# Fitting a nanobody to the strands of SBT1.7

How does a binder grip a surface built largely of serines and other polar side chains? This site on the subtilisin-like protease SBT1.7, from Pentapetalae, lies mostly along β-strands, with charges of both signs and a single aromatic ring. Water competes for every hydrogen bond, and there is little greasy surface to bury.

All structures and outcomes here are computed, with no experiment to confirm them.

The target sequence: MGSTGGSGSGTGSTVVKHTRTLTNVGPPGTYKVSTSSSSDSVKISVDPATLTFSQTNEKQSYTVTFTAPSMPSNTNEFARIEWSDGKHVVGSPVAISWT

The starting nanobody: EVQLVESGGGLVQAGGSLRLSCAASGSYTLGNMMRWYRQAPGKQRELVASILNGVNTNYVDSVKGRFTISRDNAENTLYLQMNSLKPEDTAVYYCWDFDYLGSFNKYWGQGTQVTVSS

Numbering is sequential along each chain, with no antibody scheme applied. Every edit is to the binder, and each variant is made from the best design so far.

## 1. F98W

Binder F98, in the CDR3 loop, rests against target S38. How does the F98W variant bind compared with the starting design?

It is predicted to bind more weakly. No reliable pose emerges, so the new contacts are unknown. Tryptophan's larger ring system may fit poorly here.

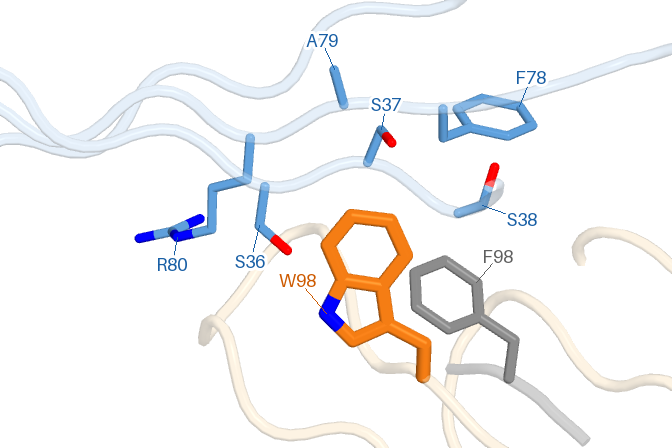
F98W beside target S36, S37, S38, F78, A79 and R80, with the old side chain gray, the new one orange and the target residues blue. Only one of the repeated predictions is pictured each time, with dashes for its possible hydrogen bonds; the discussion ignores those that don't recur across predictions.

## 2. F104Q+K106R

In CDR3, F104 lies across target S36, S37, F78, A79 and R80. Binder K106 touches target S38, hydrogen-bonds to the S37 backbone and forms a salt bridge with D40. What is the effect of F104Q+K106R on predicted binding?

Negative. The variant cannot be placed with confidence. Glutamine gives up nonpolar surface and arginine reshapes the positive charge, and either could be responsible.

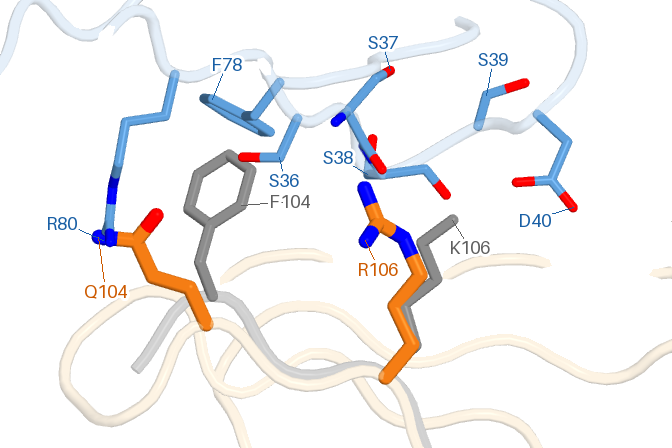
F104Q+K106R laid onto the earlier pose, near target S36, S37, S38, D40, F78 and R80.

## 3. F98Y

F98Y adds just a hydroxyl to the binder ring that meets target S38. Is it harmful or helpful?

Harmful, the prediction suggests, and the pose is uncertain. Since tryptophan also loses, this position may have little room for an enlarged ring or little use for a polar group.

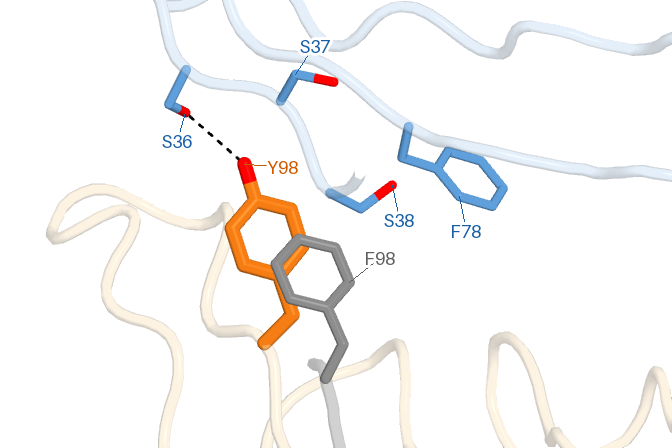
F98Y beside target S36, S37, S38 and F78.

## 4. R35T+F104W

In CDR1, R35 forms a salt bridge with target E77 and a hydrogen bond to the N76 backbone. Binder F104 spans the target strands carrying S36 and F78. With R35T+F104W, is binding tightened or loosened?

Loosened, by the look of the prediction, which gives no dependable pose. Threonine cannot keep the salt bridge, a plausible cost, though the bulkier tryptophan may also matter.

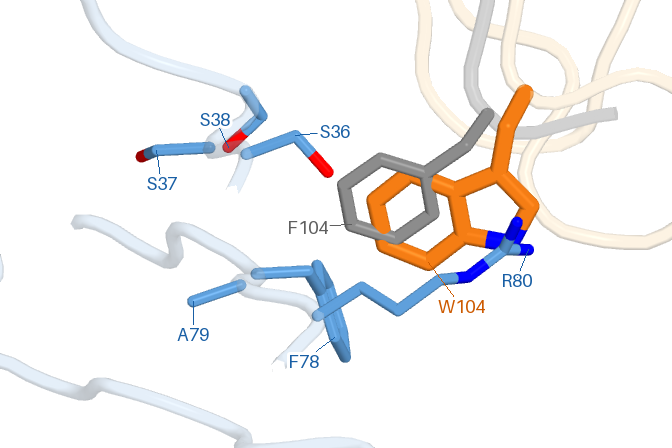
F104W laid onto the earlier pose, near target S36, S37, S38, F78, A79 and R80.

## 5. L52Y+F104L

In CDR2, L52 sits against target N76 and F78, while binder F104 covers target S36, S37 and F78 through R80. What is the verdict on L52Y+F104L?

Favorable: predicted binding is far stronger, and this becomes the best design so far. Y52 keeps both contacts and adds a hydrogen bond to target N76. The nanobody shifts, so that L104 lies on target S34, T35, S36, R80 and E82, its backbone hydrogen-bonded to S36.

Other contacts change too. Binder R35 trades its hydrogen bond to the target backbone at N76 for one at S38, and binder F98 gains target S36 and S37. Binder G102 loses a backbone hydrogen bond to target R80, and binder K106 leaves target S38.

Leucine may let CDR3 settle along the serine-rich strand, while tyrosine suits a patch offering both a ring and an amide. Because the edits arrive together, neither can claim the gain alone.

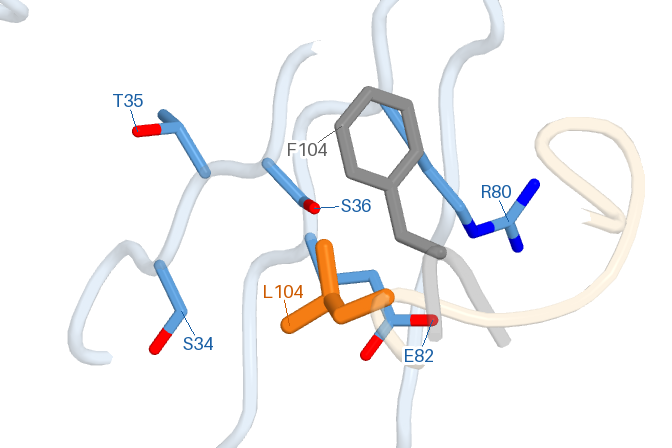
F104L with the old binder laid onto the new pose, beside target S34, T35, S36, R80 and E82.

## 6. S103F

In CDR3, S103 only grazes target R80 and E82. Is the binder with S103F weaker or stronger?

Neither: predicted binding is about the same, and serine stays. F103 brushes the same two residues just as lightly, so its ring probably finds little to bury itself against.

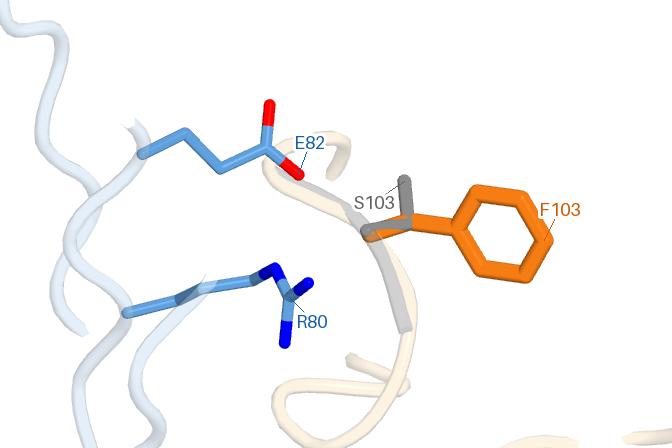
S103F beside target R80 and E82.

## 7. N53F+S103W

In CDR2, N53 scarcely reaches target F78, and binder S103 is similarly peripheral to target R80 and E82. How does the N53F+S103W variant bind compared with the best design so far?

It is predicted to bind far more weakly, with no trustworthy pose. Such slight original contacts do not explain the loss. One or both large rings may disturb the shape of the loops.

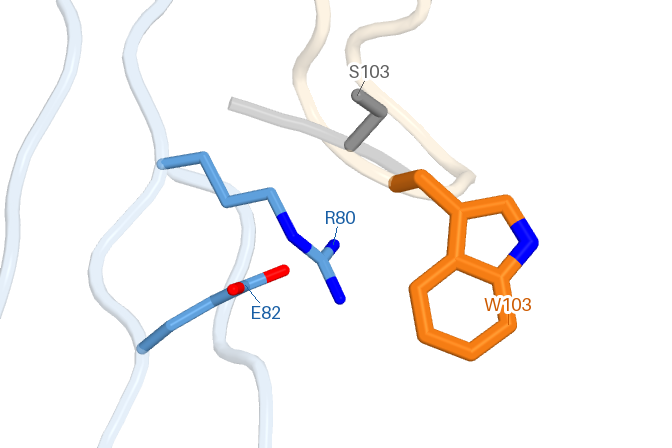
S103W laid onto the earlier pose, near target R80 and E82.

## 8. S103N+L104V

Binder S103 skims target R80 and E82, while its neighbor L104 presses on both and on target S34 through S36. What is the predicted effect of S103N+L104V on binding?

Negative, and strongly so. Yet both new residues keep the old partners, the backbone hydrogen bond to target S36 survives, and binder R35 gains packing against target S38. The contacts leave this loss unexplained. Valine, shorter and branched nearer the backbone, may fill the space less well, but asparagine could contribute.

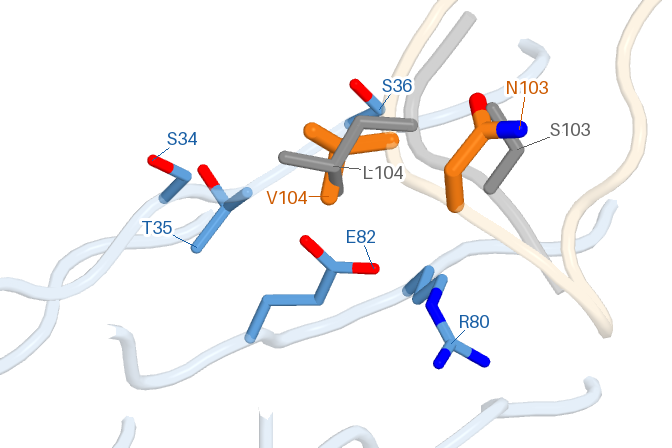
S103N+L104V beside target S34, T35, S36, R80 and E82.

## 9. N53F+L104K

Binder N53 lies at the fringe of target F78, and binder L104 reaches from the target's serine-rich strand to R80 and E82. Is N53F+L104K harmful or helpful?

Very harmful, apparently: predicted binding falls sharply and the pose is unresolved. Lysine might pair with target E82, but it would also bring positive charge near R80. N53F, now present in two large losses, is equally suspect.

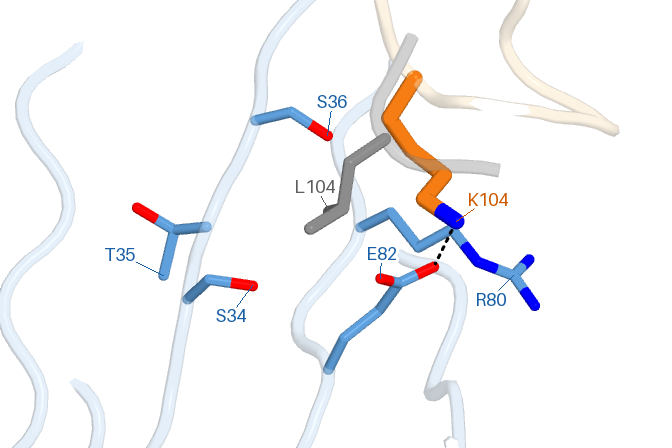
L104K beside target S34, T35, S36, R80 and E82.

## 10. G102R

In the current pose, CDR3 residue G102 makes only glancing contact with target R80 and E82. Does G102R tighten or loosen binding?

It tightens it, going by the prediction, and this variant becomes the best design so far. R102 still hardly meets those residues, so direct contacts do not account for the gain. Replacing glycine may steady the loop, or arginine may feel a longer-range attraction to target E82.

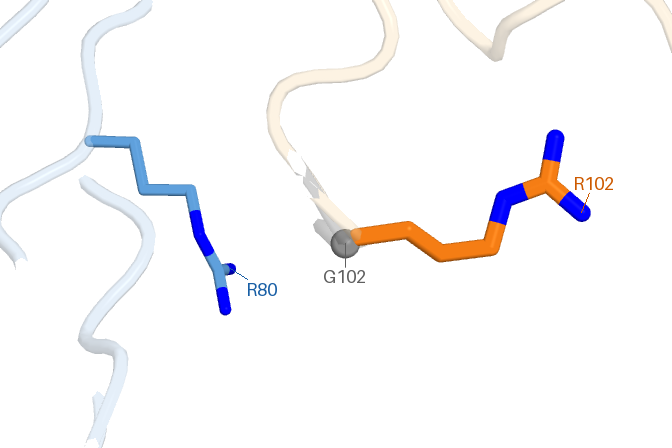
G102R beside target R80.

## 11. L104W

Binder L104 nestles among target S34, T35, S36, R80 and E82. What is the verdict on L104W?

Unfavorable: much weaker predicted binding, and no reliable placement. As a lone edit, this ties the loss directly to position 104. A broad, rigid indole probably cannot sit where leucine does while the backbone stays bonded to target S36.

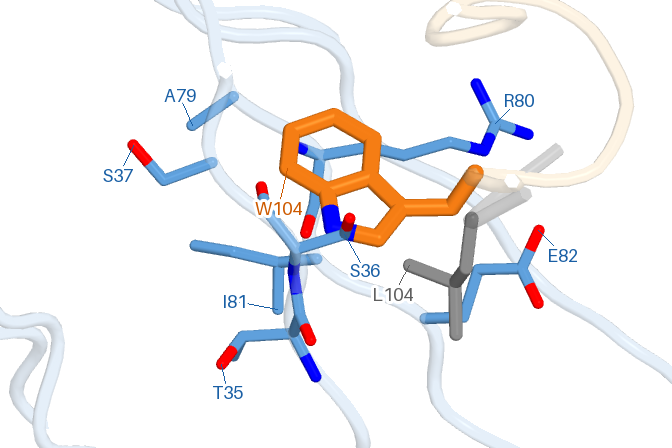
L104W laid onto the earlier pose, near target T35, S36, S37, R80 and E82.

## 12. R35L+L104T

Binder R35 pairs with target E77 and hydrogen-bonds to the S38 backbone, while binder L104 holds the strand around target S36. Weaker or stronger with R35L+L104T?

Far weaker, as modelled, with the pose left in doubt. Leucine's side chain can make neither of arginine's polar interactions, and threonine is shorter and more polar than the leucine it replaces. Two anchors may be failing at once.

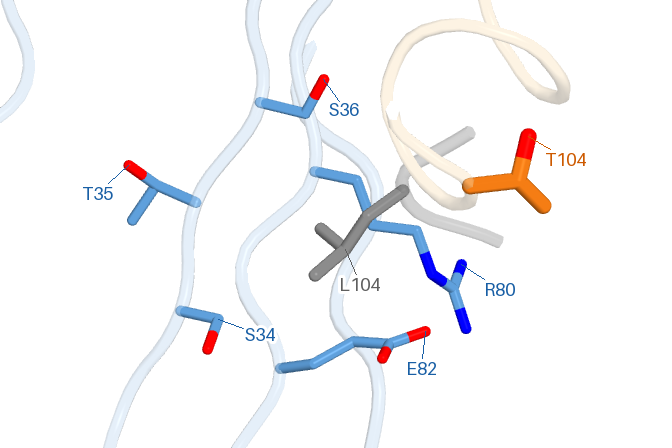
L104T laid onto the earlier pose, near target S34, T35, S36, R80 and E82.

## 13. F98M+S103W

Binder F98 now contacts target S36, S37, S38 and A79, while binder S103 remains at the margin of target R80 and E82. How does F98M+S103W compare with the best design so far?

It is expected to bind much more weakly, and its contacts cannot be read with confidence. S103W appears in a second large loss, which casts suspicion on it, although this pair alone cannot separate the edits.

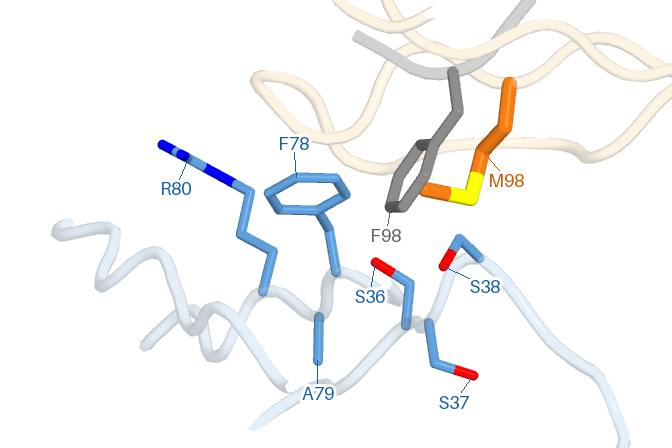
F98M beside target S36, S37, S38, F78, A79 and R80.

## 14. Y52E+K106Y

Binder Y52 lies against target F78 and hydrogen-bonds to N76. Binder K106 bonds to the target backbone at S37. What is the effect of Y52E+K106Y on computed binding?

Negative, by a wide margin, and no clear pose results. Glutamate puts a charge where a ring met target F78, and tyrosine lacks lysine's flexible, positive tip. Either mismatch could explain the result.

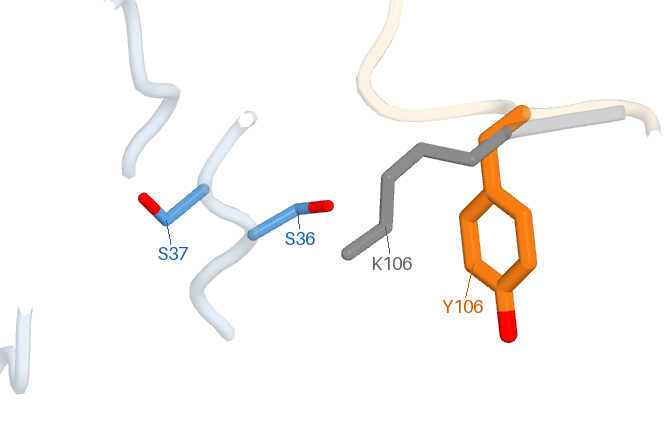
K106Y laid onto the earlier pose, near target S36 and S37.

## 15. M33L+F98M

In CDR1, M33 touches target S38 and F78, while binder F98 covers target S36 through S38 and A79. Is M33L+F98M harmful or helpful?

Neither, according to the prediction, and the edits are not kept. L33 retains target F78, and M98 retains the three serines. Other nonpolar side chains can apparently serve here, at least together. That points further toward S103W in variant 13, unless M33L compensates for F98M.

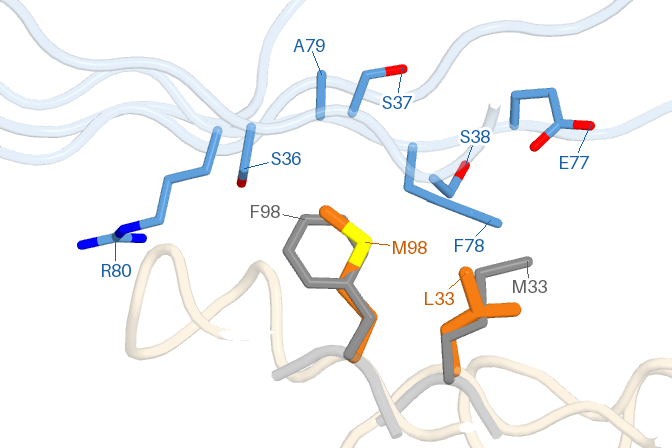
M33L+F98M beside target S36 through S38 and E77 through R80.

## 16. Y100Q+L101Y

In CDR3, Y100 rests on target F78 and P93, and L101 also meets P93. Both hydrogen-bond to target R80 through their backbones. With Y100Q+L101Y, is binding tightened or loosened?

Tightened, in the prediction, making this the best design so far. Both new residues keep the same partners, while binder F98 gains target F78 and loses S37. Backbone hydrogen bonds need no particular side chain, which may explain the tolerance. The gain is less clear, though Y101 may suit target P93, as aromatic rings often stack well on proline.

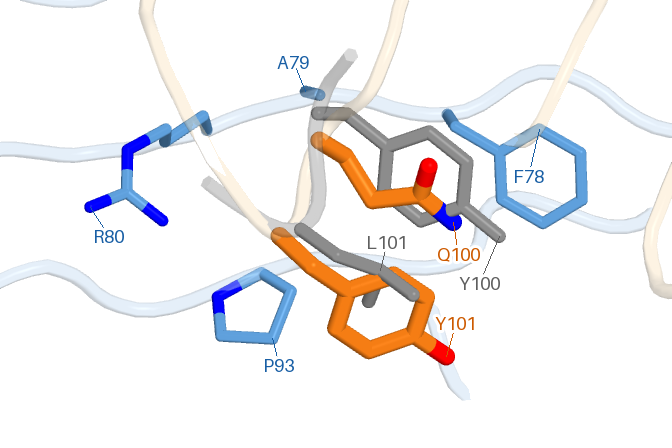
Y100Q+L101Y beside target F78, A79, R80 and P93.

## 17. Y52H+L104V

Binder Y52 contacts target N76 and F78, with a hydrogen bond to the former. Binder L104 covers target S34 through S36, R80 and E82. What is the verdict on Y52H+L104V?

Unfavorable: weaker predicted binding, so neither edit stays. H52 keeps target F78 but loses N76 entirely, while V104 retains leucine's partners. Histidine may be too short to reach the amide, though valine, present in an earlier loss, may share the blame.

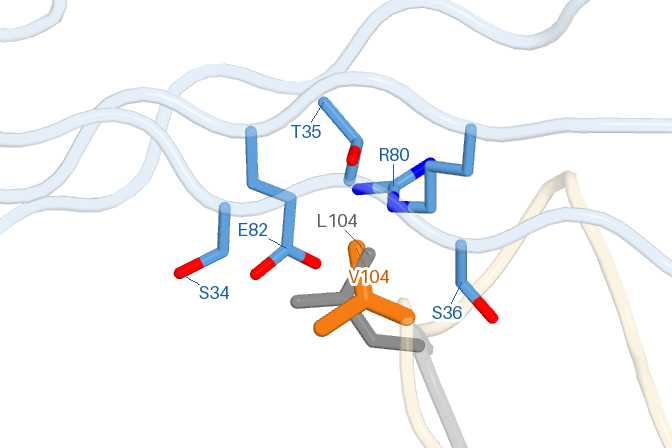
L104V beside target S34, T35, S36, R80 and E82.

## What this target wants

The best design overall is variant 16, which carries L52Y+Y100Q+L101Y+G102R+F104L. It has a confidently modelled interface and is predicted to bind far better than the start.

Its sequence: EVQLVESGGGLVQAGGSLRLSCAASGSYTLGNMMRWYRQAPGKQRELVASIYNGVNTNYVDSVKGRFTISRDNAENTLYLQMNSLKPEDTAVYYCWDFDQYRSLNKYWGQGTQVTVSS

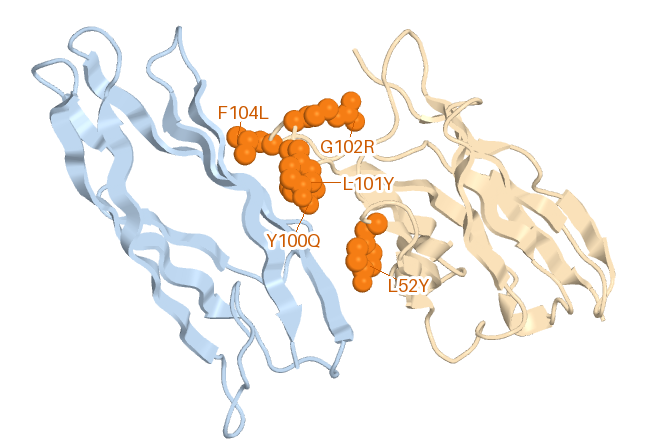
The final complex, with the target pale blue, the binder pale orange and the side chains that differ from the start as orange spheres.

The predictions favor moderately sized nonpolar side chains along the target's serine-rich strand. Binder position 104 does best with leucine, its backbone bonded to target S36. Position 98 takes phenylalanine, or methionine when paired with L33. Around target F78, the favored binder offers a nonpolar residue at 33 and a tyrosine at 52 that also hydrogen-bonds to target N76.

Polar contacts frame this packing. Binder R35 engages target E77 and the S38 backbone, and binder K106 bonds to the target backbone at S37. Binder Q100 and Y101 cover target P93 while their backbones hold R80. Arginine is favored over glycine at binder position 102 despite little direct contact.

The predictions argue against tryptophan or tyrosine at binder position 98 and tryptophan at 104. With less certainty, since these edits come only in pairs, they also disfavor N53F, S103W, short or polar side chains at 104, and replacing R35, Y52 or K106.